A nanobody against the helical face of an archease

The surface covered by the binder lay along a helix of an archease domain-containing protein from unclassified Candidatus Dependentiae. Acidic side chains at one end of this helix gave way to a partly hydrophobic patch at the other, with strands and a loop on the flanks. All structures and binding effects described here were computed, and none was measured.

Target sequence: MKSYYLKEHTADVRLVLQADTLQELFLVAIEGMNNFIKKDFQILKEKDFSIKQNIEISSIDSTSLLIDFLNEILTLMQINTAIFSKIDFLFLAETRLEATIYGFKTNFFDQDIKAVTYHEAQIIKDKNGLLNVTIIFDI

Starting nanobody: QVQLVESGGGLVQPGGSLRLSCAASRSLSDFLFTGWYRQAPGKERESVASHARRNRTYYADSVKGRFTISRDNAKNTVYLQMNSLKPEDTAVYYCTTFDRPDRERSWGQGTQVTVSS

In silico complex, binder last:
């Protein structure tokens, strides 16, 4: 199981996430970020991929790894003018990941994210065993 | 506005090396990334190499192992070391930056690299 929803504030957007596993948490985070950036994403994500990129990230803990992952994806979207919608993890642990990301070129983004912040972010397992985190986008 | 001035292009034989430079009018720490694109005649502009936050570097598959991007923050300059050059590397090379606060991409005028016998 995985889910997300967005809360908008005057100066930021909050992505509230819940998932059964770390991998599902990372995947739903990308879906939520993409839905914010590109309003037709749910339709567009079915398109054939025209771009791929290998990535390797190390961080001090799983929360930092998630934020570093989202920031790297965001940077690569800007570099390639693309949306990355599919992630194949070769390796995902608490402090390190290796993945191939796949996406499609786009002419524009509907919304802009300046950064994914570390502010208030902490992955917490709740009483039902689900992973929870709130990610703040600086806009 | 950010001004970008490229230099270091030229004519080189296959297997040769060139080093491109891009001087920026502002601190490189202001940018989400700085990098190099290239455009060959009749082709689309493509990303070659980028230097992003936390010293992250990204390369097109066609140049991995041959090209190296680097920065000199004191001089506000980005470099592209190009080794083992091939005729298919022939293109106009553009320096580019993406400003974090203003969300603005800037481009240099370009420098020609020609790899030919």
């Amino acid at each position: 199981m995985k889910s997300y929803y967005l809360k908008e504030h005057t100066a930021d957007v909050r992505l509230v996430l819940q998932a059964d596993t770390l991998q599902e948490l990372f995947l739903v985070a990308i879906e939520g970020m993409n839905n914010f950036i590109k309003k037709d994403f749910q339709i567009l994500k079915e398109k054939d991929f025209s771009i791929k990129q290998n990535i390797e990230i190390s961080s001090i803990d799983s929360t930092s790894l998630l934020i570093d992952f989202l920031n790297e994806i965001l940077t690569l979207m800007q570099i390639n003018t693309a949306i990355f919608s599919k992630i194949d993890f070769l390796f995902l642990a608490e402090t390190r990941l290796e993945a191939t990301i796949y996406g499609f070129k786009t002419n524009f983004f509907d919304q802009d994210i300046k950064a994914v912040t570390y502010h208030e972010a902490q992955i917490i397992k709740d009483k039902n065993g689900l992973l929870n985190v709130t990610i703040i986008f600086d806009i | 506005q950010v001004q970008l001035v490229e230099s270091g292009g030229g004519l080189v034989q296959p297997g040769g090396s060139l080093r491109l430079s891009c001087a920026a009018s502002r601190s490189l720490s202001d940018f989400l990334f700085t990098g190099w694109y290239r455009q060959a005649p009749g082709k689309e502009r493509e990303s070659v190499a980028s230097h992003a936050r936390r010293n992250r570097t990204y390369y097109a598959d066609s140049v991995k192992g041959r090209f190296t991007i680097s920065r000199d923050n004191a001089k506000n300059t980005v470099y592209l070391q190009m080794n083992s050059l091939k005729p298919e590397d022939t293109a106009v090379y553009y320096c580019t930056t993406f400003d974090r606060p203003d969300r603005e991409r800037s481009w240099g005028q370009g420098t020609q690299v020609t790899v030919s016998s």

In the starting model, the binder's Leu32 and Phe33 in CDR1, Ser50 and Tyr58 in CDR2, and Phe98 in CDR3 together covered target Thr75, Leu76, Gln78 and Ile79. Binder Tyr37 and Arg105 hydrogen-bonded to the backbone at the end of the helix, while Arg54, Arg56 and Arg103 paired with target Asp68, Glu72 and Asp112, respectively. Each step was compared with the baseline, the best design up to that point.

The first step combined R53K, R56G and Y58R in CDR2 and was predicted to leave binding about the same, so the baseline stood. Position 53 made no steady contact before or after. Gly56 gave up the arginine's bonds to target Glu72 and the Glu56 backbone, while Arg58 formed a salt bridge with Glu72 in place of the tyrosine's hydrogen bond and packing. The binder also shifted, bringing its Arg54 against target Asn71 and Leu74, so new contacts may have offset the losses.

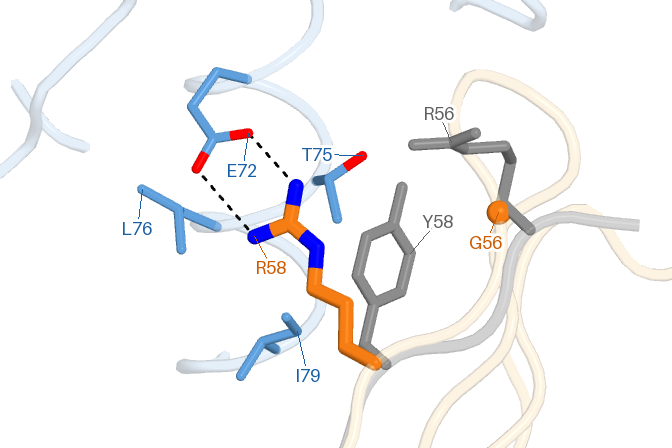
Y58R and R56G near target Glu72, Leu76 and Ile79, with the old binder laid onto the new pose (old side chains gray, new ones orange, target residues blue). Only one of the repeated predictions is pictured each time, with dashes for its possible hydrogen bonds; the text goes by what most predictions agree on, which may be fewer bonds.

R53L, in CDR2, was predicted to boost binding greatly and entered the baseline. Neither side chain touched the target steadily, so direct contacts did not explain the gain. Elsewhere, binder Asp61 gained a salt bridge with target Lys52 and binder Arg105 a hydrogen bond to the Ile79 backbone, while binder Arg103 lost its packing against Asp112.

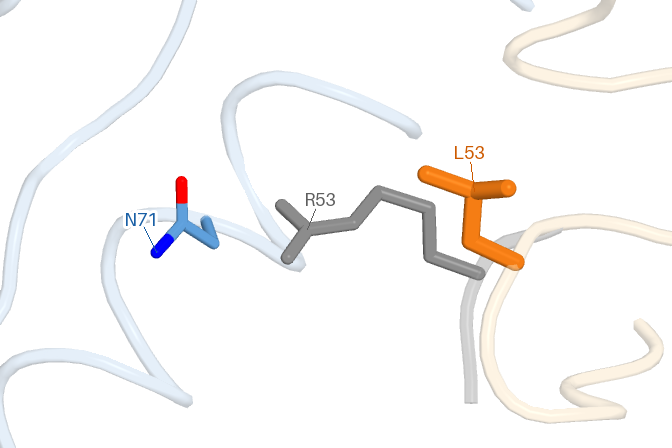
R53L beside target Asn71.

The neighbouring substitution A52N was expected to reduce affinity sharply and was discarded. Binder Ala52 had only grazed target Thr75, and with asparagine there the complex could not be modelled reliably. A larger, polar side chain may not have fitted so close to the helix.

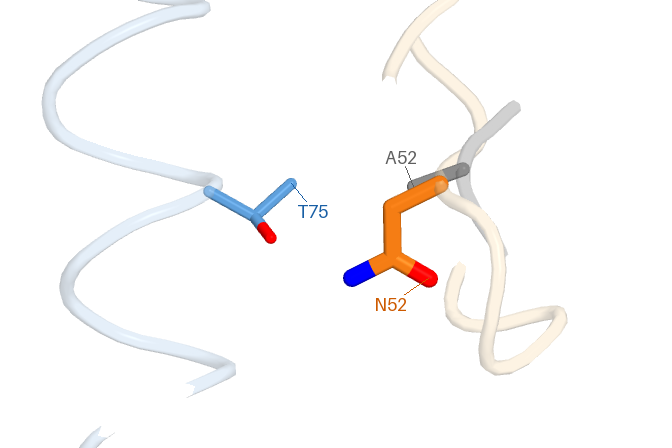
A52N near target Thr75, with the variant laid onto the earlier pose.

In CDR3, R103N was predicted to diminish binding and was not kept. The arginine had formed a salt bridge with target Asp112, hydrogen-bonded to the Ile113 backbone and rested against Lys114. The shorter, neutral asparagine merely lay against Asp112, which suggested that charge or reach mattered in this setting.

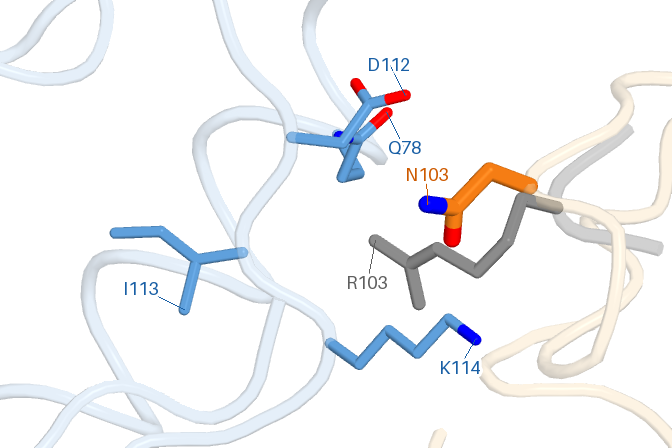
R103N among target Asp112, Ile113 and Lys114.

With R54K, expected affinity hardly changed, and the baseline kept its arginine. Binder Arg54 by then only brushed target Asp68, whereas lysine made a salt bridge with it. Exposed ion pairs often yield little, because water already solvates both partners well.

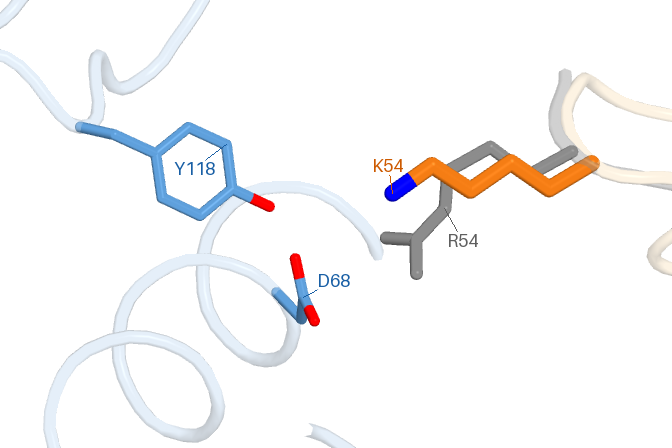
R54K with target Asp68 and Tyr118.

Y58R, this time alone, was predicted to destabilize the complex severely and was dropped. Binder Tyr58 had hydrogen-bonded to target Glu72 and laid its ring against Glu72, Leu76 and Ile79, and the variant had no dependable pose. Arginine was probably a poor replacement on this hydrophobic patch. It had been tolerated in the first step, but there the binder had shifted, and the removal of its Arg56 may have freed Glu72.

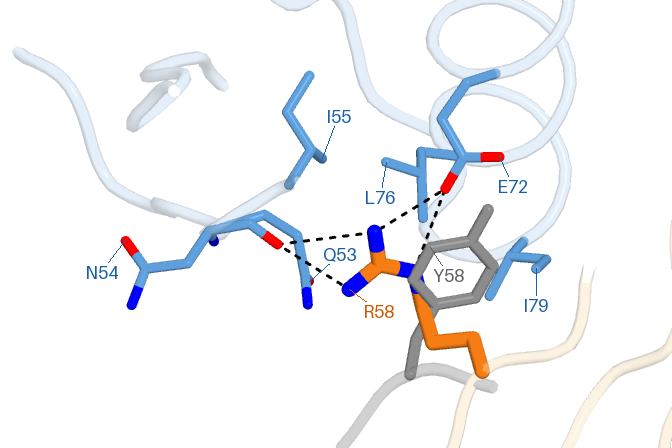
Y58R near target Glu72, Leu76 and Ile79.

The next step joined L32K, P101E and R103N, which together were expected to enhance affinity and were carried forward. Binder Lys32 kept the leucine's contact with target Thr75 and added hydrogen bonds to Gln78 and the Lys114 backbone, as suits a long aliphatic chain with a polar tip. Binder Glu101 made a backbone hydrogen bond with Lys114, where proline had had no steady contact. Of the arginine's contacts, Asn103 retained only the bond to the target's Ile113 backbone, and the bridge from binder Asp61 to Lys52 disappeared. Since R103N alone had been unfavourable, its companions probably compensated, although neither was tested separately.

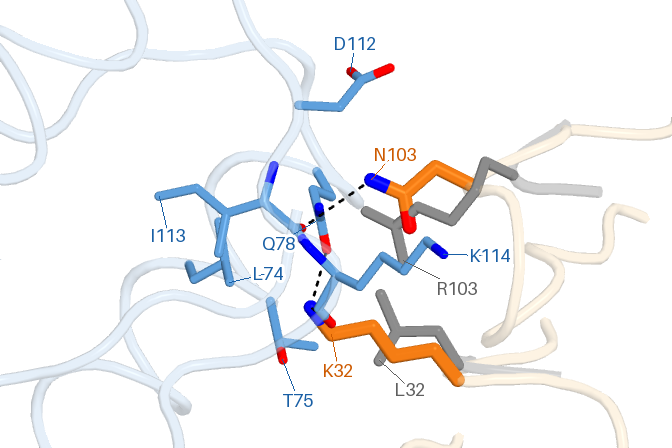
R103N and L32K with target Thr75, Gln78, Ile113 and Lys114.

A large drop in affinity was expected from K32S, R100K and N103S together, and the baseline was unchanged. Binder Ser32 scarcely reached target Gln78, Lys100 made only a glancing contact with Lys114, and Ser103 lay against Asp112 without bonding to Ile113. The lost hydrogen bonds offered a plausible cause, but no single substitution could be blamed.

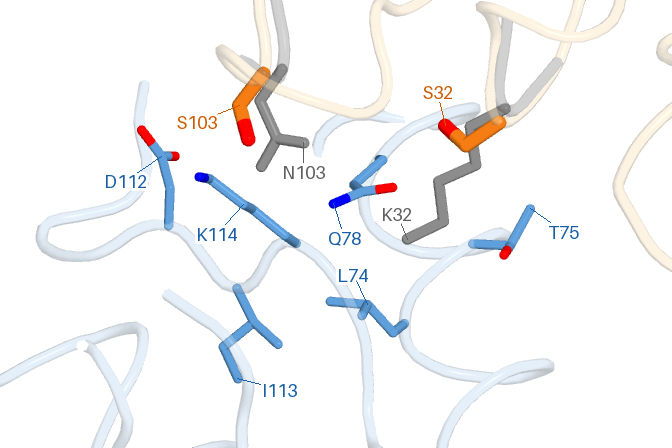
K32S and N103S with target Gln78, Asp112, Ile113 and Lys114.

R105K, in CDR3, was predicted to stabilize the complex and became part of the baseline. Arginine had at this stage bonded only to the backbone of target Gln78. Lysine reached the backbones of both Gln78 and Ile79 as well as Thr81, and binder Asn103 also settled against Asp112. The last turn of a helix exposes carbonyl oxygens, which the compact ammonium group seemed well suited to bridge.

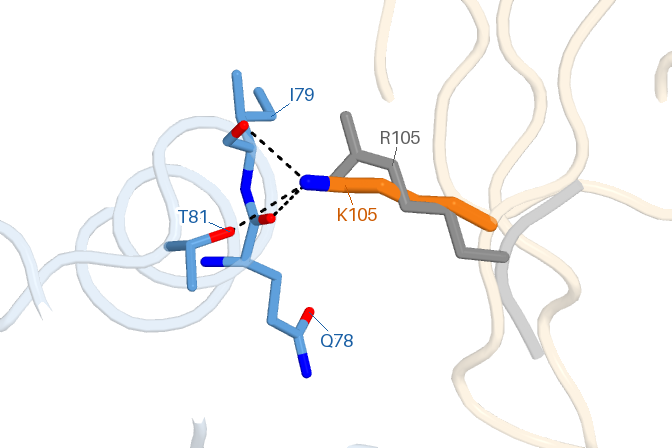
R105K at target Gln78, Ile79 and Thr81.

Predicted binding was essentially unaffected by Y59S, which was not adopted. Binder Tyr59 had no lasting contact and serine only skimmed target Gln53, consistent with a position at the margin of the interface.

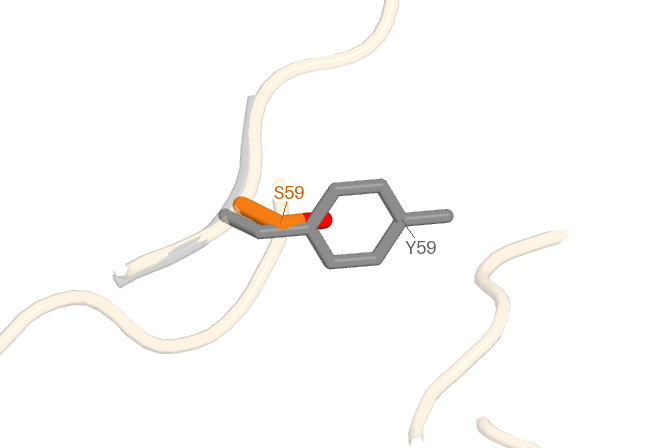
Y59S, with no target residue close enough to be drawn.

The aromatic substitutions R56Y, Y58W and F98W were together predicted to diminish binding greatly and were set aside. In the baseline, binder Arg56 and Tyr58 converged on target Glu72, and Phe98 leaned on Gln78. The variant could not be placed on the target with confidence. Added bulk, lost pairing with Glu72, or both may have been responsible.

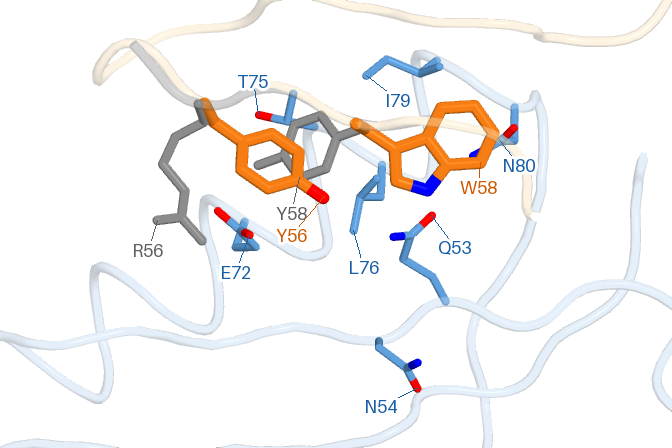
Y58W and R56Y near target Glu72, Leu76 and Ile79, with the variant laid onto the earlier pose.

R54Q was expected to leave affinity much as it was, and arginine again stayed. Glutamine lost the salt bridge that binder Arg54 made with target Asp68 in this baseline. As with R54K, the result implied that this pair contributed little.

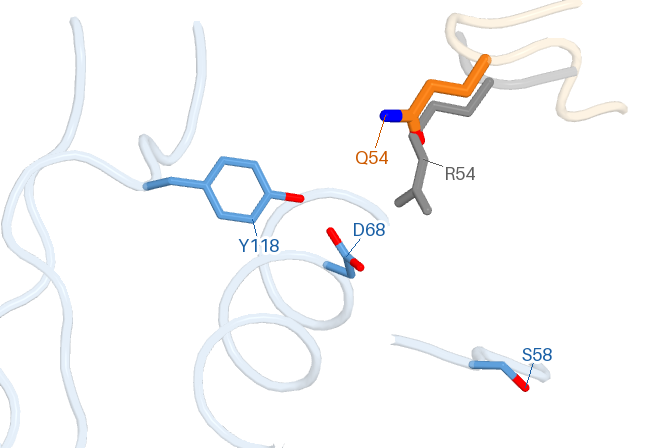
R54Q with target Ser58, Asp68 and Tyr118.

For R56K, the predicted stability of the complex was about the same, and the baseline held. Lysine reproduced the arginine's hydrogen bond to the target's Glu56 backbone, along with its packing and salt bridge at Glu72. Either long, positive side chain apparently served.

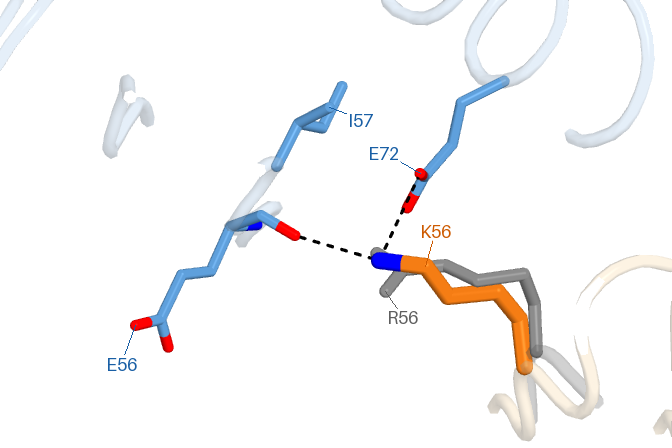
R56K with target Glu56, Ile57 and Glu72.

S50T made no appreciable difference to predicted binding and was not retained. Serine and threonine both sat against target Ile79, and the extra methyl group found no new partner.

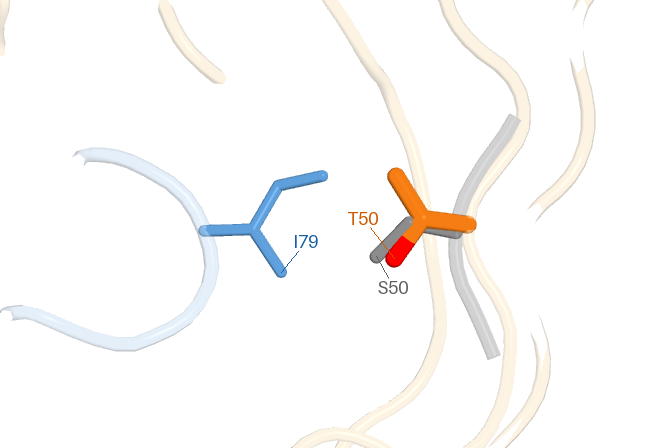
S50T beside target Ile79.

K105L was predicted to destabilize the complex, so lysine remained. Leucine, whose side chain cannot donate hydrogen bonds, lost the links to target Gln78, Ile79 and Thr81 and made no steady contact in return. This supported the view that the end of the helix called for a polar partner.

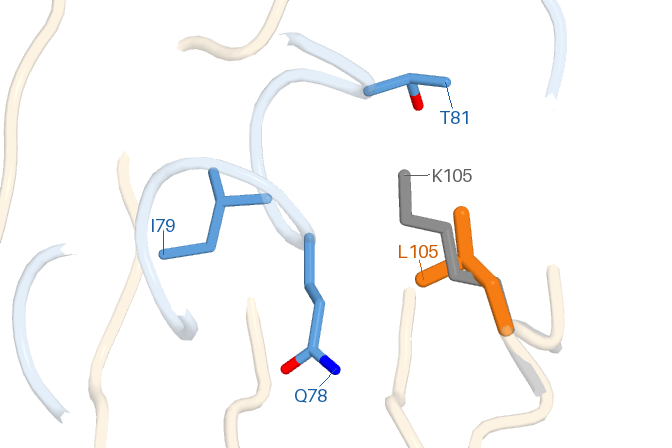
K105L at target Gln78, Ile79 and Thr81.

The best design overall carried L32K, R53L, P101E, R103N and R105K. It was predicted to bind far better than the starting nanobody, and its interface was modelled with confidence.

Final nanobody: QVQLVESGGGLVQPGGSLRLSCAASRSLSDFKFTGWYRQAPGKERESVASHALRNRTYYADSVKGRFTISRDNAKNTVYLQMNSLKPEDTAVYYCTTFDREDNEKSWGQGTQVTVSS

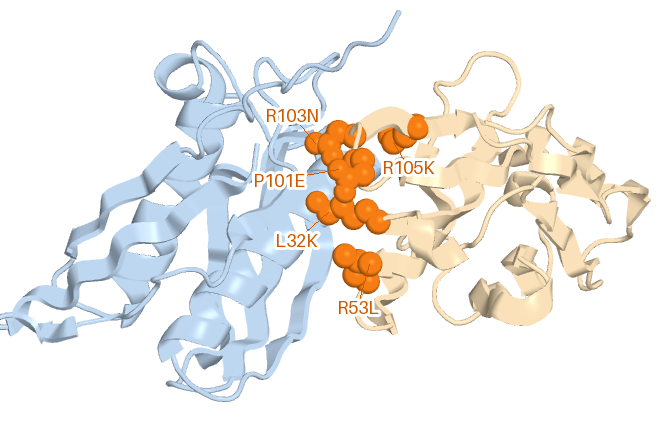
The final complex, with the target pale blue, the binder pale orange and the side chains that differ from the start as orange spheres.

Taken together, the predictions favoured a binder that covered the helix around target Leu76, Gln78 and Ile79 with aromatic rings and surrounded that patch with hydrogen bonds. Binder Phe33, Tyr58 and Phe98 supplied the rings, with the clearest evidence for tyrosine at 58, and framework Tyr37 bonded to the Ile79 backbone. Lysine was preferred to arginine or leucine at binder position 105, facing the end of the helix, whereas either arginine or lysine at 56 suited target Glu72. Binder Lys32, Glu101 and Asn103 were favoured as a set along target Asp112 to Lys114, with Glu101 forming a salt bridge to Lys114 in the final model. Leucine was strongly preferred to arginine at binder position 53 despite making no steady contact, and positions 50, 54 and 59 tolerated the changes tried. The predictions argued against asparagine at 52, arginine alone at 58, combined larger aromatics at 56, 58 and 98, and serines at 32 and 103 together with lysine at 100.